# Substitutions in a Helical Minibinder against the Flagellar Protein FliJ from *Sphaerobacter*

The target was the flagellar FliJ protein from *Sphaerobacter*, a member of a family associated with flagellar protein export; the sequence used may represent only one domain of it.

Target sequence: MTPGSGQRKGFRLERVLEHRRRLTEAAEQQLALTIQKRLKVEAALQQIQGARTATSAYLEERAASGELDLTTLAAAEAYDARLRSEASARRRERAEALVQESAARAELIDRRIDERVLERLKERTLREQRERDEAAARQALDEIATLRYARAMSNGAGYGR

The site considered here posed a mixed chemical problem. It lay mostly on helices, with a short loop at Gly66, Leu68 and Asp69. Leu59, Leu68, Leu70, Leu71 and Leu73 of the target offered greasy surface, and Ala63, Ala64 and Ala74 offered shallow places where a side chain might settle. Charged groups surrounded them: Glu60, Glu77 and Asp80 were acidic, whereas Arg52 and Arg84 were basic. A binder therefore had to cover nonpolar surface without burying charges unpaired or setting like charges against each other.

The starting binder was a minibinder of 93 residues with three helices, preceded by a highly charged tail.

Starting design: KKKKDEDEDEDEDDEEEVNRIIIELIKEFFKAKAGGDGSGVVKALKIIIAFLKKLLAKAAENGDPEVQILLRLVIRFFQRQLDEAEKKLRRRA

The predicted pose of the binder on its target:
Amino acid sequence: MTPGSGQRKGFRLERVLEHRRRLTEAAEQQLALTIQKRLKVEAALQQIQGARTATSAYLEERAASGELDLTTLAAAEAYDARLRSEASARRRERAEALVQESAARAELIDRRIDERVLERLKERTLREQRERDEAAARQALDEIATLRYARAMSNGAGYGR
Amino acid sequence: KKKKDEDEDEDEDDEEEVNRIIIELIKEFFKAKAGGDGSGVVKALKIIIAFLKKLLAKAAENGDPEVQILLRLVIRFFQRQLDEAEKKLRRRA
């Protein structure tokens, strides 16, 4: 391997880093989907609670106006029972969504750590290469100055003082 | 003869009086609920349920199945409210 062909080593590390970045992107997308699912379930629970509150307010208004009858109360009971059943199902869905969100968040953290480890290695490798290049340049310049000094001293050696 | 007419009028007046009593009790329940009076809500609900159960027994005696079904649903509505109200009072105690 020649000094100018270090691309083979960097190419292998670069492909692994790119793969880990894709895994991180997939984990980010999965987390976003789990959050969206949770928010949809929470919105549904809020709508159900709003409907139950509206039903209670309707009954109160009808009672105050003297228009409330037993048929209306029976219908409201049947409707509220359906709302309670739906809310129970939505609460179970929310619990499942929270578990999925927690797992997706943990996965994203792991993928970002894996990516960061390789990013640090790449940065160290590039820094060490720059340091070797700079040291070689300084050594070459110092060697040139030493040769110039030695030549000047030789030119003056015939005078001897 | 005249007594028969009064008996028919008394039955109609009794039915109207019962309906009026039910509506007044329901209004008292909603008023107590709006005021946040948990003890008052429980008291009102117990009175309403007891009265409705007497009406259910009378409907069963008269052989009136539509009224029985209606009253059972309404009793269930208020019984559920009572159960919830008693749970709230126990949590605060």
């Amino acid at each position: 391997m020649t000094p100018g062909s270090g691309q083979r080593k960097g190419f292998r590390l670069e492909r692994v880093l790119e793969h880990r970045r894709r895994l991180t992107e997939a984990a980010e997308q999965q987390l976003a989907l789990t959050i969206q699912k949770r928010l949809k379930v929470e919105a549904a629970l809020q709508q159900i609670q709003g409907a139950r509150t509206a039903t209670s307010a309707y009954l109160e208004e009808r009672a105050a106006s003297g228009e409330l009858d037993l048929t209306t109360l029976a219908a409201a009971e049947a409707y509220d029972a359906r709302l309670r059943s739906e809310a129970s199902a939505r609460r179970r869905e929310r619990a499942e969504a929270l578990v999925q969100e927690s797992a997706a968040r943990a996965e994203l953290i792991d993928r970002r750590i894996d990516e960061r480890v390789l990013e640090r290695l790449k940065e160290r490798t590039l820094r060490e290469q720059r340091e070797r290049d700079e040291a070689a340049a300084r050594q070459a310049l110092d060697e040139i100055a030493t040769l110039r000094y030695a030549r000047a001293m030789s030119n003056g050696a015939g005078y001897g003082r | 003869k005249k007594k028969k007419d009064e008996d028919e009028d008394e039955d109609e007046d009794d039915e109207e009086e019962v309906n009026r009593i039910i509506i007044e009790l329901i209004k008292e329940f909603f008023k107590a609920k709006a005021g946040g009076d948990g003890s008052g809500v429980v008291k009102a609900l117990k009175i309403i349920i007891a009265f409705l159960k007497k009406l259910l027994a009378k409907a069963a005696e008269n052989g009136d199945p539509e009224v029985q079904i209606l009253l059972r649903l309404v009793i269930r509505f208020f019984q559920r409210q009572l159960d919830e109200a008693e749970k709230k009072l126990r949590r605060r105690a």

Every structure and every statement about binding below was computed, not measured in the laboratory. Each mutant was compared with the parent, meaning the best design reached by that point.

## 1. p.Phe77Val

Phe77 of the binder lay on helix 3. The parent's model gave no dependable placement on the target, so the contacts of this aromatic ring could not be stated. The substitution exchanged it for a small, branched aliphatic side chain.

With p.Phe77Val, the affinity of the binder for the target was predicted to fall, and the parent was retained. The mutant's placement was equally uncertain, so no contact could be assigned to Val77. The loss of aromatic bulk may have contributed.

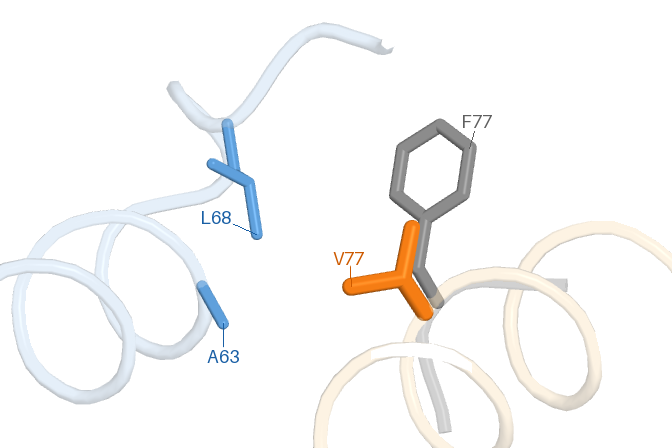
Close-up of p.Phe77Val near target residues Ala63 and Leu68, with the old side chain gray, the new one orange and the target's residues blue. Dashes in these pictures mark polar contacts in a single prediction; the description keeps to bonds found in a majority of the models.

## 2. p.Ile23Leu + p.Phe30Val

Both positions lay on helix 1 of the binder. The first substitution only rearranged an aliphatic side chain, while the second replaced an aromatic ring with a much smaller group. What Ile23 and Phe30 touched in the parent was unresolved.

With p.Ile23Leu + p.Phe30Val in place, the target was predicted to be engaged worse than by the parent, which was kept. Neither new residue had a reliable contact. Reduced bulk at position 30 is a possible reason, but the two effects were not separated.

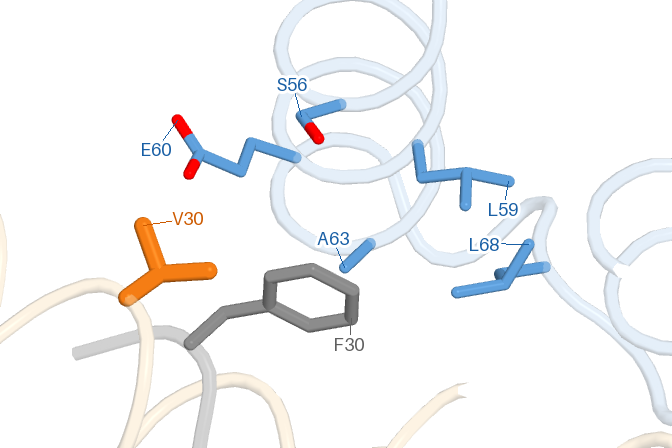
Close-up of p.Phe30Val, with target residues Ser56, Leu59, Glu60, Ala63 and Leu68.

## 3. p.Phe30Glu

Here Phe30 alone was changed, from a nonpolar ring to a negatively charged side chain. Its contacts in the parent were still undefined.

The p.Phe30Glu substitution was predicted to reduce affinity for the target, and the parent stood. Glu30 could not be placed with confidence either. The result would be consistent with a need for nonpolar surface at this position, which a carboxylate cannot supply.

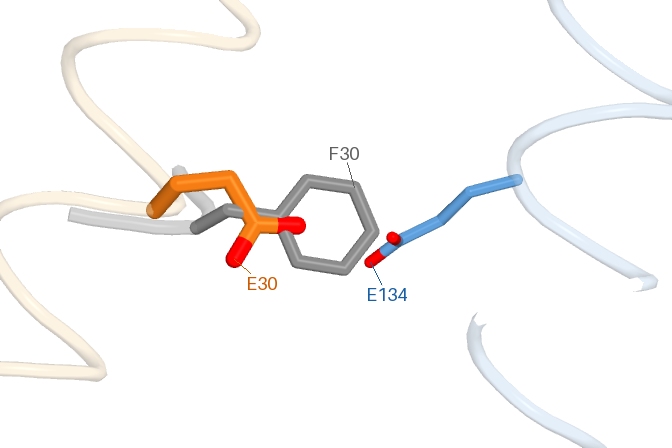
Close-up of p.Phe30Glu, with target residue Glu134.

## 4. p.Phe30His + p.Phe77Arg

This mutant altered helices 1 and 3 together. Phe30 became histidine, a smaller and more polar ring, and Phe77 became arginine, long and positively charged. No trustworthy contacts were available for either phenylalanine.

Consider p.Phe30His + p.Phe77Arg. Relative to the parent, the predicted affinity of this binder for the target was lowered, so neither substitution was carried forward. The new side chains also lacked a dependable placement. Losing two strongly nonpolar rings may have been costly, though the share of each remained unknown.

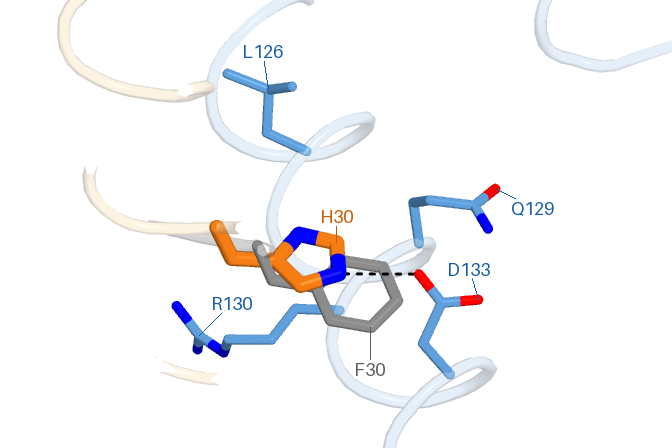
Close-up of p.Phe30His, with target residues Leu126, Gln129, Arg130 and Asp133.

## 5. p.Leu73Val

Leu73 of the binder, on helix 3, was shortened to valine. The change preserved nonpolar character but removed some reach. The parent's model did not establish what Leu73 touched.

When p.Leu73Val was introduced into the parent, binding to the target was predicted to be weakened, and the parent was unchanged. Val73 likewise had no contact that could be relied upon, so the contacts gave no explanation for the loss.

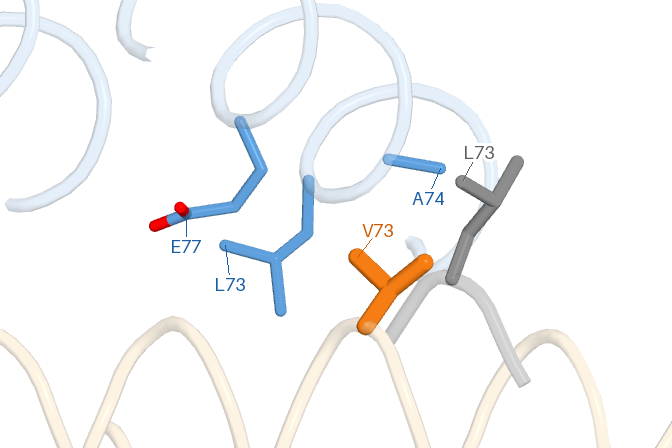
Close-up of p.Leu73Val, with target residues Leu73, Ala74 and Glu77.

## 6. p.Leu70Phe

Leu70 of the binder, also on helix 3, was enlarged to phenylalanine. Both residues are nonpolar, so the substitution chiefly tested size and shape. The leucine's role at the interface was not resolved.

p.Leu70Phe / the target: unfavorable, by prediction. The parent was kept. Phe70 had no well-defined position, but a bulky, rigid ring may have been harder to accommodate than the flexible leucine.

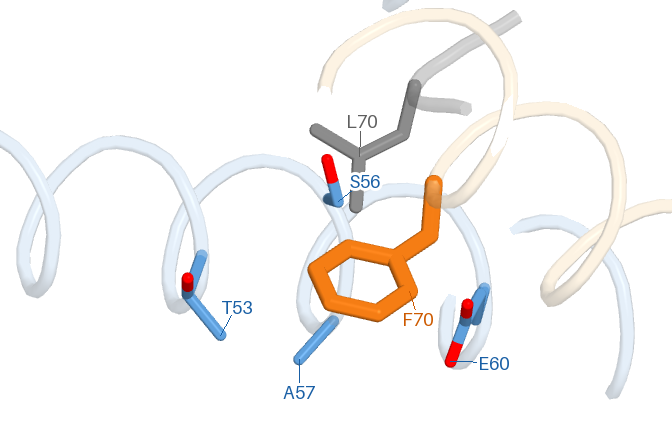
Close-up of p.Leu70Phe, with target residues Thr53, Ser56, Ala57 and Glu60.

## 7. p.Phe77Tyr

Position 77 of the binder was revisited with a conservative substitution: tyrosine kept the aromatic ring of Phe77 and added a hydroxyl group. The contacts of the original ring were still unknown.

With p.Phe77Tyr, the predicted affinity of the binder for the target rose by a large margin, and this mutant became the new parent. Its placement was now well defined, with Tyr77 lying against Leu59 and Glu77 of the target. A plausible reason is that tyrosine combined a broad ring, suited to leucine, with a polar group better tolerated beside an acid.

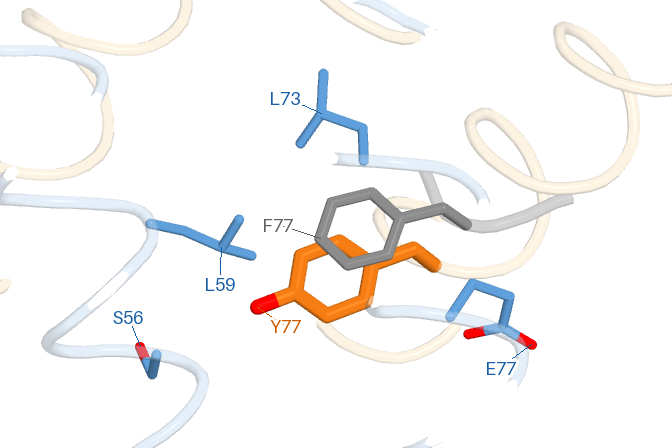
Close-up of p.Phe77Tyr, with target residues Ser56, Leu59, Leu73 and Glu77.

## 8. p.Ile26Val

In the new parent, Ile26 on helix 1 of the binder rested against Leu68 and Leu73 of the target. Valine retained the branched, nonpolar character but was one carbon shorter.

With p.Ile26Val in place, the target was predicted to be engaged better than by the parent, and the substitution was carried forward. Val26 kept its contact with Leu68 and lost the one with Leu73. The contacts alone therefore do not account for the gain; an easier fit of the smaller side chain is only a possibility.

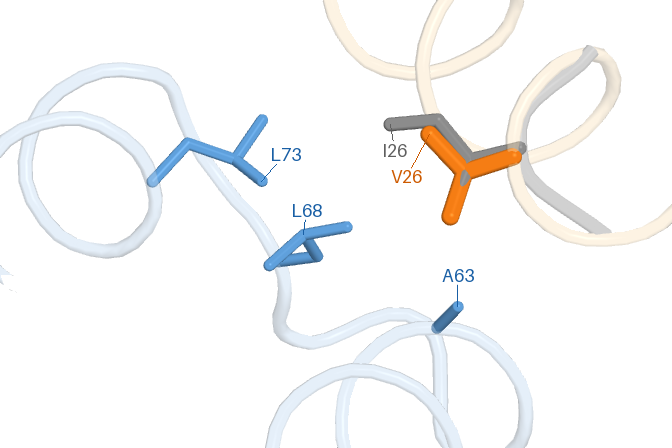
Close-up of p.Ile26Val, with target residues Ala63, Leu68 and Leu73.

## 9. p.Ile23Tyr

Ile23, on helix 1 of the binder, nestled against Ala63, Gly66 and Leu68 of the target. Tyrosine introduced a larger, more polar side chain there.

The p.Ile23Tyr substitution was predicted to reduce affinity for the target, and the parent was retained. Tyr23 formed a hydrogen bond to the backbone of Ala63 and still touched Ala63 and Gly66, but no longer met Leu68. Elsewhere, the binder's Lys27 lost Ala63 and Ala64, and its Leu71 lost the target's Leu70. Binder residue Phe30 gained Ala63, while binder residue Leu70 gained the target's Leu70 and Thr71. The larger side chain may have disturbed the existing fit at a cost the new hydrogen bond did not repay.

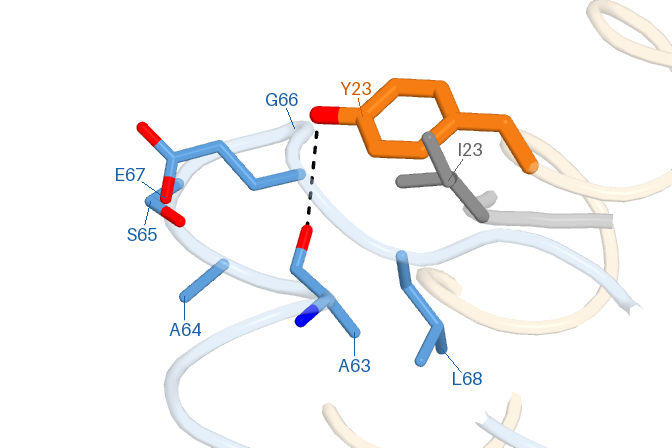
Close-up of p.Ile23Tyr, with target residues Ala63, Ala64, Ser65, Gly66, Glu67 and Leu68.

## 10. p.Leu52Gly

Leu52 sat on helix 2 of the binder and made only marginal contact with Leu70 of the target. Glycine removed the side chain altogether.

Consider p.Leu52Gly. Relative to the parent, the affinity of this binder for the target was predicted to be neither raised nor lowered appreciably, and the parent stayed in place. Gly52 had no lasting contact with the target, while Val26 of the binder gained one with Ala63. The slight original contact probably left little to lose.

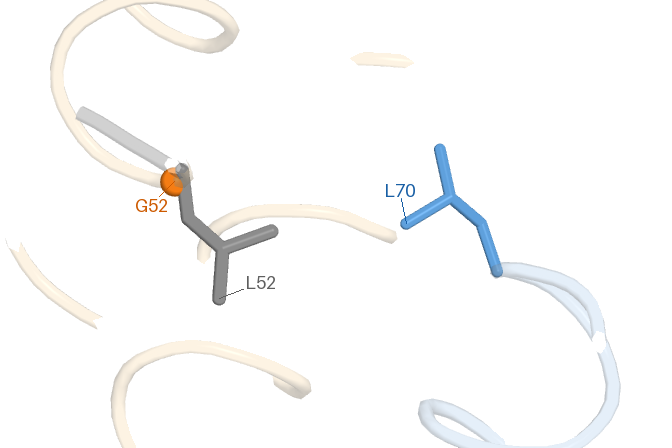
Close-up of p.Leu52Gly, with target residue Leu70.

## 11. p.Arg76Ser + p.Arg80His

Both arginines lay on helix 3 of the binder. Arg76 rested against Glu77 of the target. Arg80 formed a salt bridge with the same glutamate, but also lay against the target's Arg84, placing two positive charges close together.

When p.Arg76Ser + p.Arg80His was introduced into the parent, binding to the target was predicted to be improved, and the double mutant became the new parent. Ser76 touched and hydrogen-bonded to Glu77; His80 did the same with Arg84. Nearby, the binder's Phe30 gained contact with Ser56, Lys33 a hydrogen bond to Ser56, and Tyr77 contact with Asp80. Relief of the like-charge conflict at Arg84 is a likely contributor, although this mutant alone could not divide the credit.

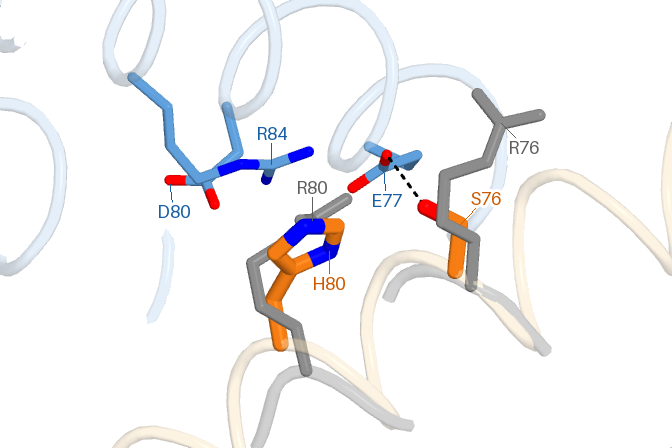
Close-up of p.Arg80His and p.Arg76Ser, with target residues Glu77, Asp80 and Arg84.

## 12. p.Phe30Leu

Phe30 now had a defined role: its ring, on helix 1 of the binder, lay across Ser56, Leu59 and Glu60 of the target. Leucine was nonpolar too, but smaller and without the flat aromatic face.

p.Phe30Leu / the target: strongly unfavorable, by prediction. The parent was kept. Leu30 touched only Glu60. The binder's Ile23 and Lys27 both lost Ala63, and Lys33 exchanged its hydrogen bond to Ser56 for a salt bridge with Glu60. The smaller side chain probably covered too little of the surface, a loss the new salt bridge did not offset.

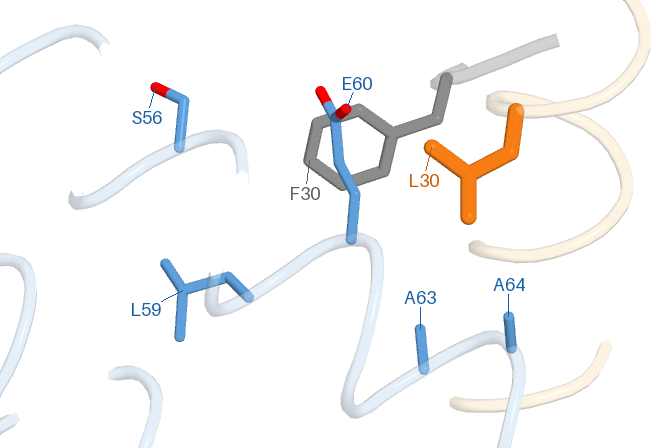
Close-up of p.Phe30Leu, with target residues Ser56, Leu59, Glu60, Ala63 and Ala64.

## 13. p.Ser76Arg

Ser76, on helix 3 of the binder, touched and hydrogen-bonded to Glu77 of the target. This substitution restored arginine there while leaving His80 in place.

With p.Ser76Arg, the predicted affinity of the binder for the target stayed about where it was, and Ser76 was retained. Arg76 replaced the hydrogen bond with a salt bridge to Glu77, but came near the like charge of Arg84. These effects may have cancelled. The result also suggests that serine at position 76 contributed little to the earlier gain of the double mutant, pointing tentatively to His80.

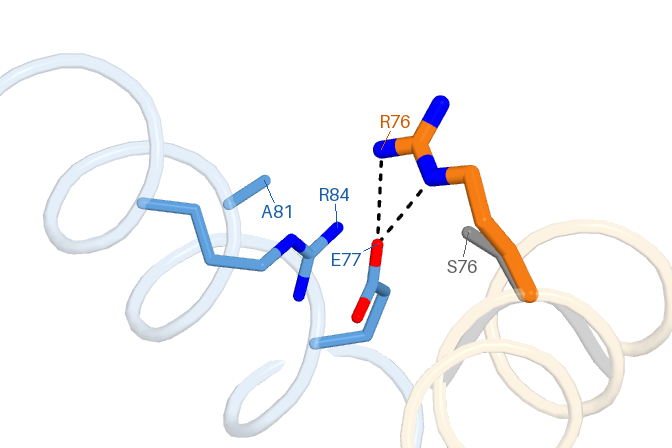
Close-up of p.Ser76Arg, with target residues Glu77, Ala81 and Arg84.

## 14. p.Ala34Asn

Ala34, near the end of helix 1 in the binder, had no lasting contact with the target. Asparagine added a polar side chain able to form hydrogen bonds.

With p.Ala34Asn in place, the target was predicted to be engaged about as well as by the parent, which was not replaced. Asn34 formed a hydrogen bond to Glu60. Its benefit may have been offset by the loss of water around the two polar groups.

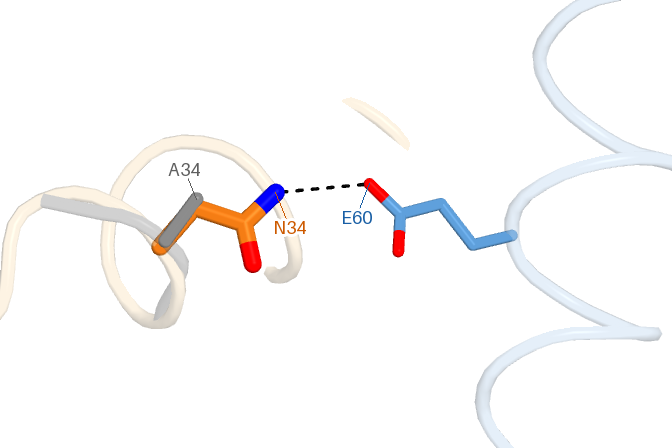
Close-up of p.Ala34Asn, with target residue Glu60.

## 15. p.Leu73Ala

Leu73 of the binder was now seen to lie against Ala74 and Glu77 of the target. Alanine cut the side chain back to a single methyl group.

The p.Leu73Ala substitution was predicted to be roughly neutral with respect to affinity for the target, and Leu73 was kept. Ala73 held on to Ala74 but lost Glu77. Contact between a greasy leucine and a charged glutamate may have been worth little. The earlier loss with valine arose in the starting design, so the two results are not directly comparable.

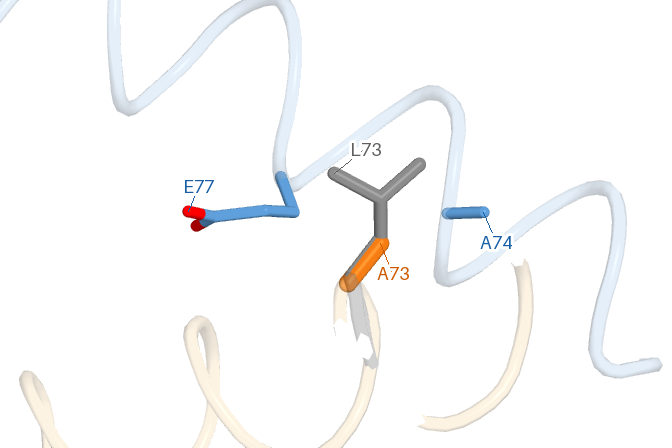
Close-up of p.Leu73Ala, with target residues Ala74 and Glu77.

## 16. p.Glu61Lys + p.Leu70Lys

Glu61, on helix 2 of the binder, had no steady contact with the target. Leu70, on helix 3, only grazed Thr71 and Ala74. Both became lysine, reversing one charge and adding another.

Consider p.Glu61Lys + p.Leu70Lys. Relative to the parent, the predicted affinity of this binder for the target was neither clearly raised nor clearly lowered, and the parent remained. Lys61 still met nothing on the target, whereas Lys70 touched and hydrogen-bonded to Thr71. That polar contact may have compensated for the lost leucine, though the paired design leaves this unproven.

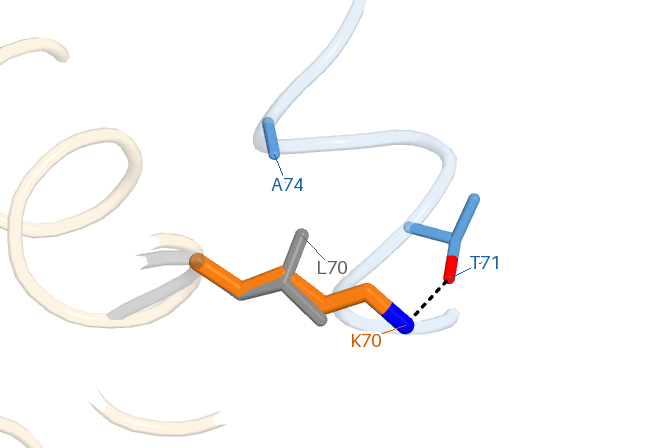
Close-up of p.Leu70Lys, with target residues Thr71 and Ala74.

## 17. p.Lys1Ser

Lys1 opened the flexible, charged tail of the binder and had no lasting contact with the target. Serine removed its positive charge and shortened the side chain.

When p.Lys1Ser was introduced into the parent, binding to the target was predicted to be left essentially unchanged, and Lys1 was retained. Ser1 also stayed clear of the target, which probably explains the indifference.

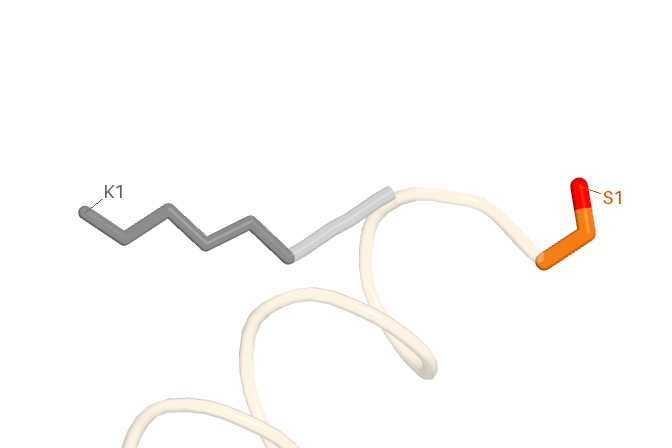
Close-up of p.Lys1Ser, with no target residue close enough to be drawn.

## 18. p.Phe30Ile + p.Lys33Gly

Both residues lay on helix 1 of the binder. Phe30 covered Ser56, Leu59 and Glu60 of the target, and Lys33 hydrogen-bonded to Ser56. The mutant replaced the ring with a branched aliphatic group and removed the lysine side chain entirely.

p.Phe30Ile + p.Lys33Gly / the target: strongly unfavorable, by prediction. The parent was kept. The mutant no longer had a dependable placement, so no new contacts could be assigned. Loss of the aromatic surface is a likely factor, given the result with leucine, but the contribution of Lys33 was not isolated.

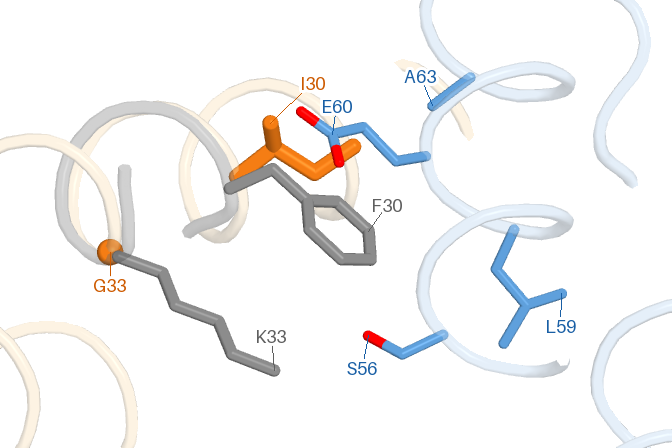
Close-up of p.Phe30Ile + p.Lys33Gly, with target residues Ser56, Leu59, Glu60 and Ala63.

## The best design

The best design overall was the double mutant of section 11. It carried p.Ile26Val, p.Arg76Ser, p.Phe77Tyr and p.Arg80His relative to the starting binder, and was predicted to bind far better.

Final design: KKKKDEDEDEDEDDEEEVNRIIIELVKEFFKAKAGGDGSGVVKALKIIIAFLKKLLAKAAENGDPEVQILLRLVISYFQHQLDEAEKKLRRRA

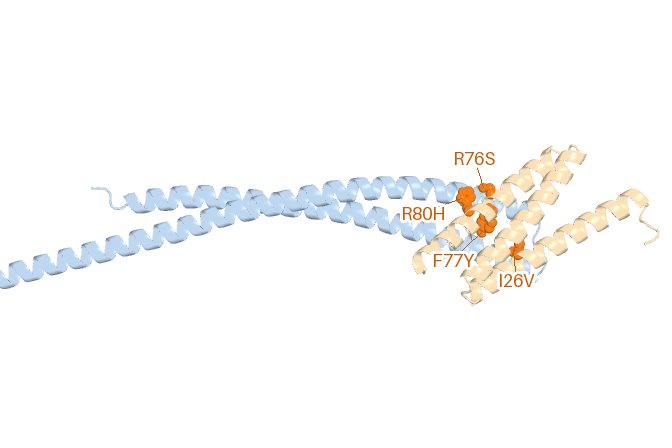
The whole final complex, with the target pale blue, the binder pale orange and the side chains that differ from the start shown as orange spheres.

## What this target wants from a binder

The predictions favor a nonpolar core built from helices 1 and 3, with polar groups at its edge. Position 30 of the binder called most clearly for phenylalanine, set against Ser56, Leu59 and Glu60 of the target: leucine alone was far worse, and every other replacement tried there was also unfavorable, though some came with a second change. Position 77 favored tyrosine, against Leu59, Glu77 and Asp80. Position 23 favored isoleucine over tyrosine beside Ala63, Gly66 and Leu68, and position 26 favored valine over isoleucine against Leu68.

At the charged edge, the predictions favor matching each side chain to its neighbor. Histidine at position 80 suited Arg84 of the target, probably better than arginine, although it was tested only together with serine at position 76. At position 76 itself, serine and arginine served about equally beside Glu77. Lys33 hydrogen-bonded to Ser56, and Glu84 of the binder formed a salt bridge with Arg52, but neither was tested alone.

Positions 1, 34 and 52 tolerated the changes tried, as did position 73 when leucine became alanine in the improved design. Position 70 appeared to accept lysine, in a paired test, but phenylalanine was unfavorable in the starting design. What the predictions advise against is shrinking the ring at position 30, enlarging position 23, and assuming that an added hydrogen bond or salt bridge will repay a loss of well-fitted nonpolar contact.